# Mutating a nanobody against a two component regulator three Y domain-containing protein

The binder covers a largely hydrophobic surface of strands and neighboring loops on a two component regulator three Y domain-containing protein from Phaeodactylibacter xiamenensis. All structures and binding effects described here are computed, not measured in a laboratory.

Target sequence, possibly a single domain: MIFDVHQTRDGFIWIATKDGLNRYDGYRFEVFTNDSFDPFSIVSNEVWSIYEDQRGWLWLASPGGLDVYLPNTGRFFHLLPDLPGTNGDMVSFAELPDGTIWLTVNGKCWKIEGATEGLKWRPKPSGHSLPFR

Starting nanobody: QVQLQESGGGLVQPGGSLRLSCAASGTDFELSSLGWYRQAPGKERELVASISPDYIIIYAESVEGRFTISRDNVKNTLYLQMNSLKPEDTAMYYCRDFNTGSWGQGTQVTVSS

Here is the predicted structure of the unmutated complex.
């Protein structure tokens, strides 16, 4: 069962499913699933939605909470476990022109900050095809 | 066994400051996402702020601009610097390791004149 499909600005196609998060690079699918021995694995196999922010980070809403995927490291981080009312409650993002991101979950709001030291906005590959690996 | 021990709570007047600490043991602290929660009397426990191993930070709107979360991976300690405290910040404050699901015992913060 597919819940969401998103093509990232770097050209990958991401597919949120009941049984794993999938990434298609134009050649192969990579499947991301929870691994209890990997603290940087996705929090839940079931993923409901995908949001790509201006930095190219992917925010993933799931029954297990909110994860963020950092493409430069290939890691998932758990930032908001136990989302209040996650059984159908809305998760939404608002990006302001200055790069500030606000998250709303079930009427509650959070400001998202990244460690800005050493972080750079990653250039998006040009064109509409998937990027070379 | 993961153990989390909060400290630094107390009584403070409105506008004052406190710094909370959470000492962790029995965990791979530098690999964990961590958070501060609070619970006021008669209310549900709520997330105040969280921080990932890569220093991605979330602040609840109610504390944004007043509270600063940080971590020291050498001392295995999570911090919450609380400035411009208000009576509505009165609560028991808990730290949590998001990777293990473990909670600390809590430290009381009381803001009153």
């Amino acid at each position: 069962m597919i819940f969401d499909v998103h093509q990232t600005r770097d050209g990958f196609i991401w597919i949120a499913t009941k049984d794993g998060l999938n990434r298609y690079d134009g050649y192969r699918f990579e499947v991301f699933t929870n691994d209890s021995f990997d603290p940087f694995s996705i929090v839940s196999n079931e993923v409901w939605s995908i949001y790509e922010d201006q930095r190219g980070w992917l925010w993933l809403a799931s029954p297990g909470g909110l994860d963020v995927y950092l493409p430069n490291t290939g890691r998932f981080f758990h930032l908001l476990p136990d989302l209040p009312g996650t059984n159908g409650d809305m998760v939404s993002f608002a990006e302001l022109p200055d790069g500030t991101i606000w998250l709303t979950v079930n009427g509650k709001c959070w400001k998202i900050e990244g460690a800005t030291e050493g972080l750079k906005w990653r250039p998006k590959p040009s064109g509409h095809s998937l990027p070379f690996r | 066994q993961v153990q989390l021990q909060e400290s630094g709570g107390g009584l403070v007047q409105p506008g004052g400051s406190l710094r909370l600490s959470c000492a962790a043991s029995g965990t791979d602290f530098e690999l964990s996402s961590l958070g501060w929660y609070r619970q006021a009397p008669g209310k549900e426990r709520e997330l105040v702020a969280s921080i990932s191993p890569d220093y991605i930070i979330i602040y609840a709107e109610s504390v944004e601009g007043r509270f600063t979360i940080s971590r020291d991976n050498v001392k295995n300690t999570l911090y919450l610097q609380m400035n411009s405290l208000k009576p509505e910040d009165t609560a028991m404050y808990y730290c949590r390791d998001f990777n293990t699901g473990s909670w600390g015992q809590g430290t009381q913060v009381t803001v009153s004149s």

Numbering is sequential along each chain, not an antibody scheme. The binder's CDR2 lies across target F77, L79 and W110, while CDR1 and CDR3 reach toward target P39, F40 and P81. Each mutant is built on and compared with the current lead, initially the starting nanobody. Mutations always refer to the binder.

## Y55->W

Y55, in CDR2, rests against target A115 and shares a backbone hydrogen bond with it. Computationally, the mutant binds comparably to the current lead, which stays. Tryptophan only grazes target E113, G114 and L119, so the larger ring seems to find nothing more to grip.

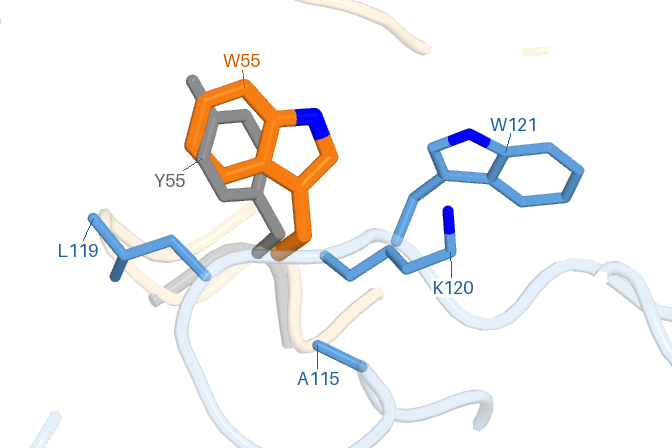
Y55->W beside target A115, L119, K120 and W121, with the old side chain gray, the new one orange and target residues blue. Throughout, dashed lines are the polar contacts of just the one model drawn; the text follows the consensus of the predictions, so the two can differ.

## I58->N

I58, in CDR2, sits against target L79 and W110. According to the structural model, the mutation sharply decreases binding, and it is dropped. No reliable pose emerges. A polar amide is probably a poor substitute for hydrocarbon between these nonpolar side chains.

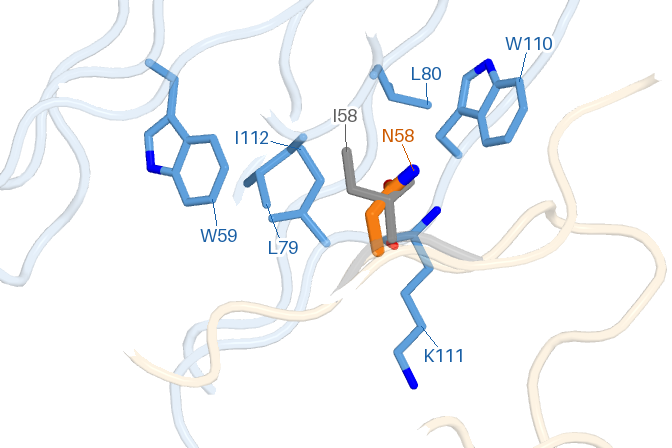
I58->N amid target W59, L79, L80, W110, K111 and I112.

## D54->A

D54, in CDR2, lies against target L70 and F77. The predicted outcome is a gain of affinity, and this mutant becomes the current lead. Alanine keeps the F77 contact, binder S33 now leans on target H78, and binder Y55 loses its backbone bond to target A115. The likely benefit is removing a charge from a greasy surface, where shedding its water is costly.

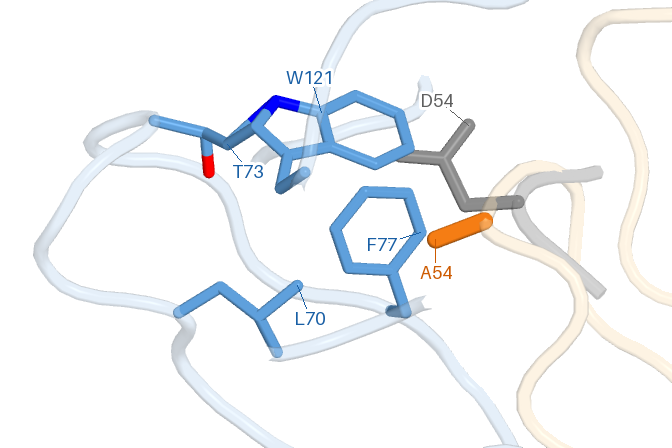
D54->A near target L70, T73, F77 and W121.

## N99->Y

In the current lead, N99 of CDR3 only brushes target P39 and H78. The mutation has a neutral influence on predicted binding and is not kept. Tyrosine settles against P39 and hydrogen-bonds to the backbone of target S36. Added contacts need not add affinity, perhaps because these lie at the rim.

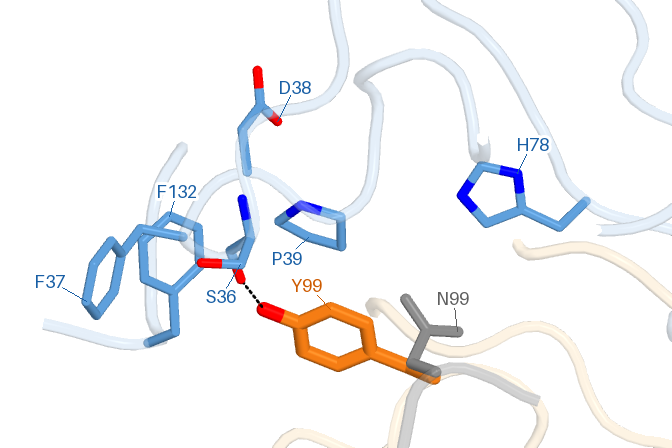
N99->Y near target S36, F37, D38, P39 and H78.

## L31->D/I57->T/I58->L

L31, in CDR1, touches target P39 and F40. In CDR2, I57 pairs backbone to backbone with target E113, and I58 now contacts target L79, W110 and I112. Together, the mutations leave the nanobody a stronger predicted binder, and all are carried into the current lead.

D31 retains only F40, and L58 keeps isoleucine's partners. T57 preserves the pairing and adds a hydrogen bond to the E113 backbone, although binder Y59 stops leaning on E113. The added bond may help, but no single mutation can be credited.

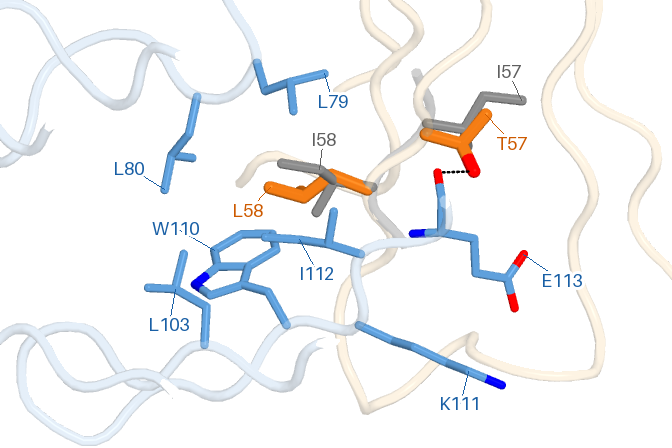
I58->L and I57->T with target L79, L80, W110, K111, I112 and E113.

## S33->T

S33, in CDR1, touches target H78 and hydrogen-bonds to its backbone. In the computation, the mutant binds about as well as the current lead, so serine stays. Threonine keeps both interactions, while binder L47 loses target L80. Either small hydroxyl side chain appears to serve.

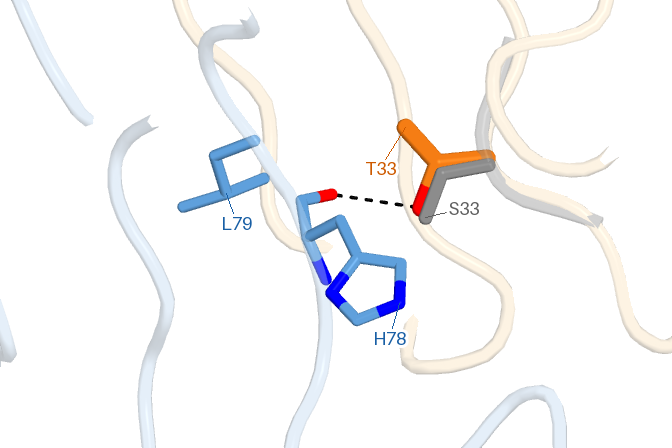
S33->T beside target H78 and L79.

## D31->L/Y55->D/L58->S

D31 touches target F40, Y55 now rests on target K120, and L58 fits against target L79, W110 and I112. The model indicates decreased binding, and the set is discarded. L31 regains target P39, but D55 makes only glancing contacts, S58 reaches just L79, and binder S52 leaves target F77. Lost hydrophobic packing at 58 is a plausible cause, though it is not isolated.

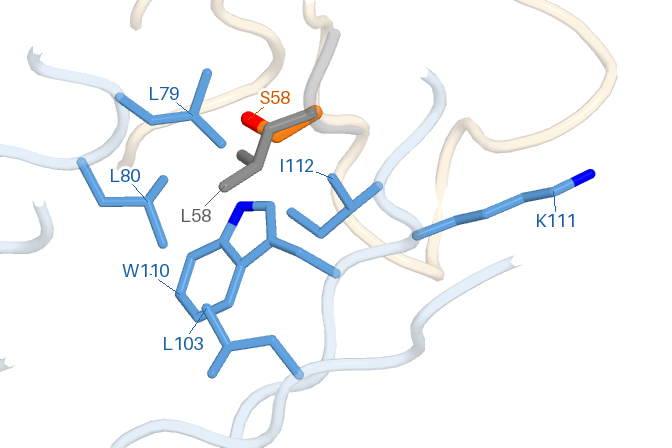
L58->S amid target L79, L80, L103, W110, K111 and I112.

## D31->N

D31 lies against target F40. No change in affinity is predicted, and aspartate remains. Asparagine holds the same contact, while binder F98 loses target L79. The negative charge at 31 therefore seems dispensable.

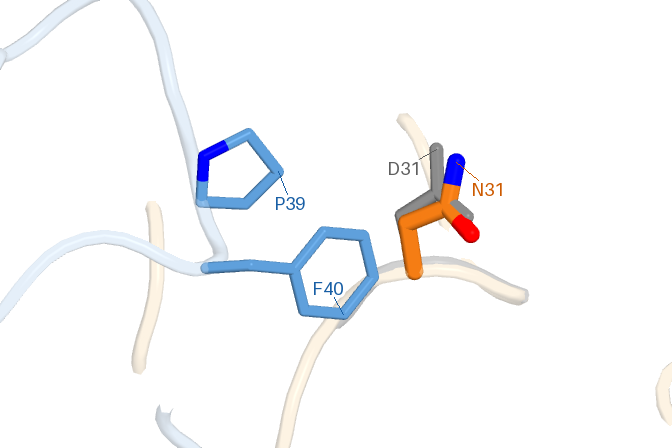
D31->N beside target P39 and F40.

## L58->W

L58 nestles against target L79, W110 and I112. The mutation strongly disfavors binding in the model and is set aside. Tryptophan also reaches target L80, but the pose shifts. Binder Y59 loses its backbone bond to target K111, and binder L47 and E61 part from target L80 and W102, respectively. The indole is probably too bulky, so size matters here as well as hydrophobicity.

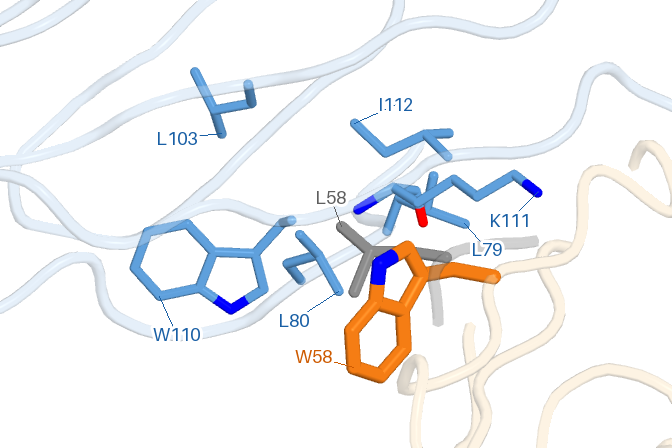
L58->W amid target L79, L80, L103, W110, K111 and I112.

## S33->L/T57->Y/F98->M

S33 and T57 hydrogen-bond to the backbones of target H78 and E113, respectively, while F98 in CDR3 covers target L79 and P81. The mutations leave a weaker predicted binder, so the current lead stands.

L33 touches H78 and L79 without the hydrogen bond, Y57 keeps only the backbone pairing, and M98 holds only P81. Binder Y55 regains its bond to target A115, but binder L47 and S52 lose contacts. Giving up the small hydroxyl side chains may contribute, though the effects cannot be separated.

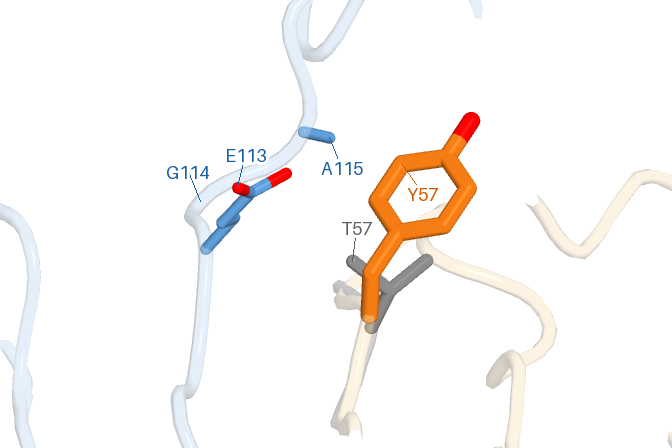
T57->Y beside target E113, G114 and A115.

## P53->I

P53, in CDR2, sits against target F40 and F77, and its backbone hydrogen-bonds to target W121. Computationally, the mutant binds far less favorably than the current lead and is dropped. Isoleucine still touches both phenylalanines, but the W121 bond disappears. Binder D31 and S52 lose their packing, and binder T57 its extra hydrogen bond. Proline's rigid ring likely shapes the loop for its neighbors.

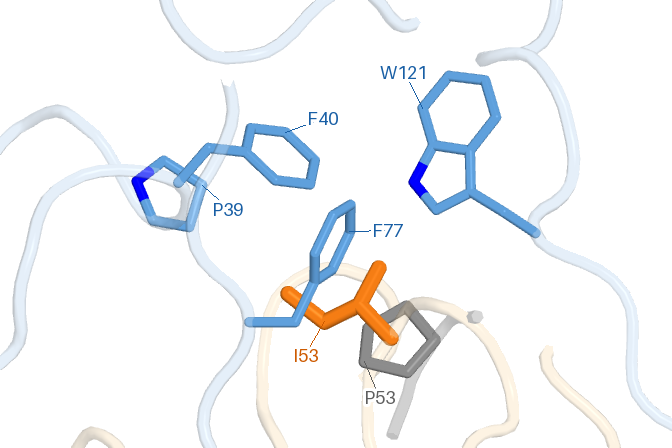
P53->I near target P39, F40, F77 and W121.

## D31->G/S52->A/L58->I

D31 contacts target F40, S52 in CDR2 contacts target F77, and L58 meets target L79, W110 and I112. According to the model, the combination decreases binding, and it is not kept. G31 scarcely reaches the target, A52 adds L79, and I58 keeps leucine's partners. Binder I56 and Y59 even gain packing, so the contacts do not clearly explain the loss.

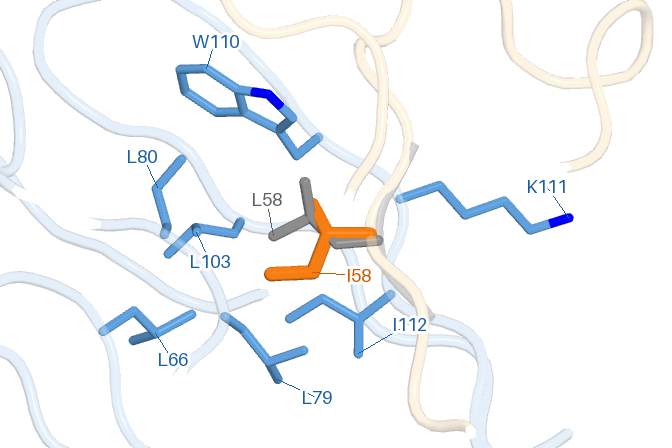
L58->I amid target L79, L80, L103, W110, K111 and I112.

## Y55->V/I56->H/F98->D

Y55 rests on target K120, its CDR2 neighbor I56 on target W57, L70 and L79, and F98 on target L79 and P81. The prediction is a large loss of affinity, and the current lead stays. V55 hardly makes contact, H56 meets target W57 and W59, D98 moves to target H78, and binder S52 leaves target F77. Replacing both hydrophobic partners of L79 with polar residues could account for much of the joint effect.

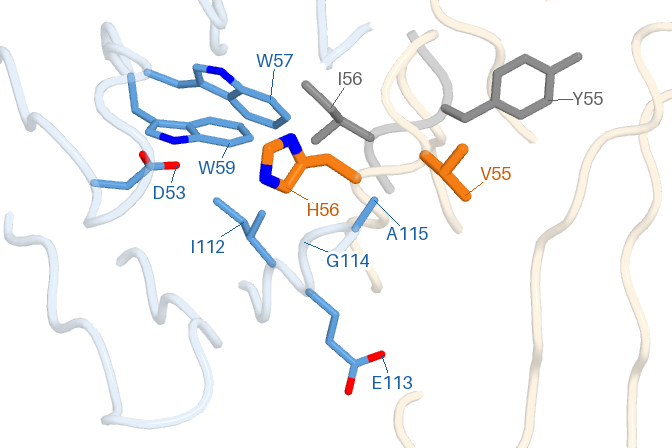
I56->H and Y55->V near target W57, W59, I112, E113, G114 and A115.

## S33->K/Y55->D/I56->V

S33 bonds to the backbone of target H78, Y55 touches target K120, and I56 spans target W57, L70 and L79. The set heavily disfavors predicted binding and is discarded.

K33 touches H78 and target P81 without the hydrogen bond, D55 is nearly free, and V56 reaches only L79 and target A115. The pose moves, breaking binder S50's bond to the L79 backbone. A long residue at 33 and a shorter one at 56 may both unseat the binder.

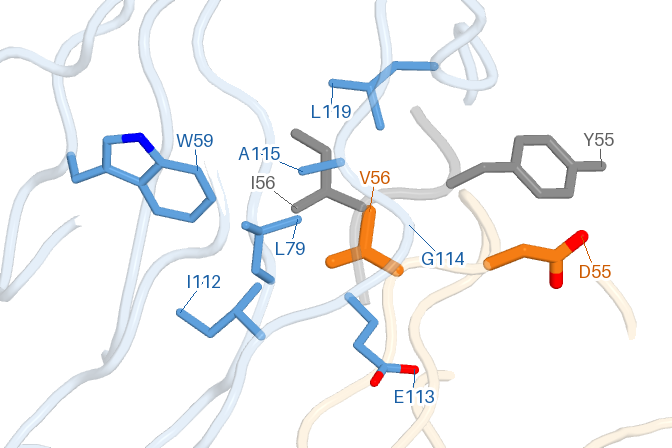
I56->V and Y55->D near target W59, L79, I112, E113, A115 and L119.

## S50->L/S52->D/L58->V

In CDR2, S50 hydrogen-bonds to the backbone of target L79, S52 touches target F77, and L58 contacts target L79, W110 and I112. The mutant is expected to be a weaker binder and is not carried forward.

L50 and D52 make only faint contact, V58 trades L79 for target L80, and the shifted pose pulls binder S33 off target H78. Losing the hydroxyl at 50 and placing charge near a nonpolar patch are both possible causes.

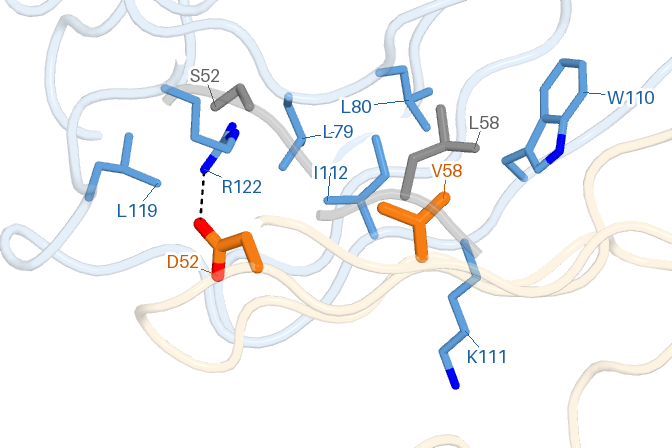
L58->V and S52->D near target L79, L80, W110, I112, L119 and R122.

## E30->R/S52->F/Y55->V

E30, in CDR1, has no lasting target contact, while S52 touches target F77 and Y55 touches target K120. Computationally, this mutant binds much less favorably than the current lead, which is retained.

R30 stays unengaged and V55 only skims the surface. F52 reaches target V68, F77 and L79, but the pose shifts, and binder P53 and A54 lose target F40 and F77, respectively. The new ring may wedge the loop away, although it is not tested alone.

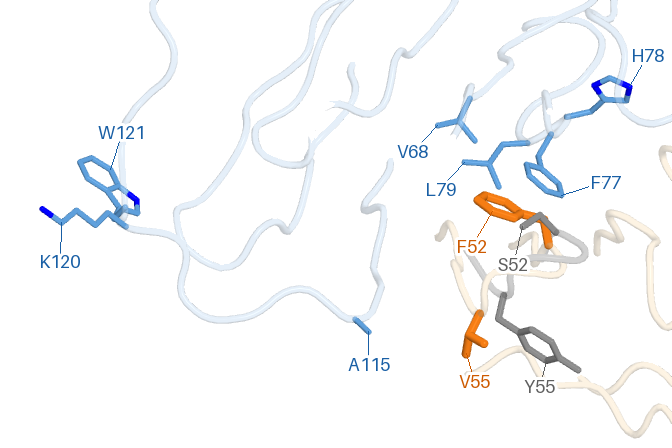
S52->F and Y55->V near target V68, F77, H78, L79, A115, K120 and W121.

## The final lead

The best design carries L31->D/D54->A/I57->T/I58->L. It is predicted to bind better than the starting nanobody, and its interface is modelled with confidence.

Final sequence: QVQLQESGGGLVQPGGSLRLSCAASGTDFEDSSLGWYRQAPGKERELVASISPAYITLYAESVEGRFTISRDNVKNTLYLQMNSLKPEDTAMYYCRDFNTGSWGQGTQVTVSS

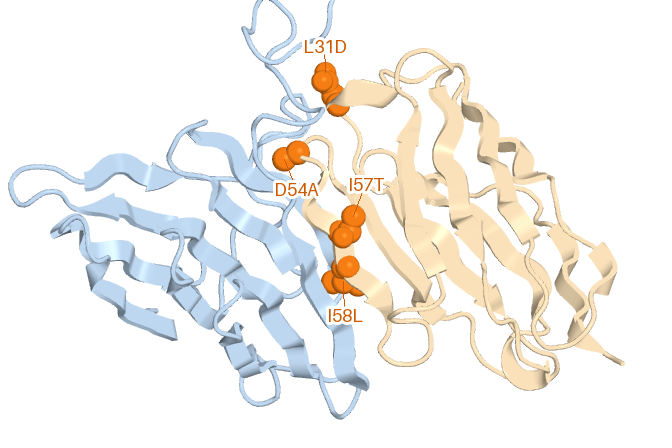
The final complex, with the target pale blue, the binder pale orange and side chains that differ from the start as orange spheres.

## What this target wants

The predictions favor a closely fitted CDR2. Single mutations give the clearest guidance: proline at binder 53 against target F40 and F77, alanine over aspartate at 54, and a medium-sized aliphatic residue at 58 against target L79, W110 and I112. Leucine or isoleucine fits there, whereas polar asparagine and bulky tryptophan are both heavily penalized.

Combined mutations suggest, less firmly, keeping hydrophobic I56 and F98 on target L79, a small residue at 52 and an aromatic at 55. They also point to small hydroxyl side chains at 33, 50 and 57, which bond to the backbones of target H78, L79 and E113. Binder Y59 and E61 continue the backbone pairing along target K111 and C109, and binder E64 forms a salt bridge with K111, though none of these is varied.

The models tolerate asparagine at 31, threonine at 33, tryptophan at 55 and tyrosine at 99, without gain. They argue against placing charge on the hydrophobic patch, giving up the proline, or adding bulk that makes new contacts while displacing the loop.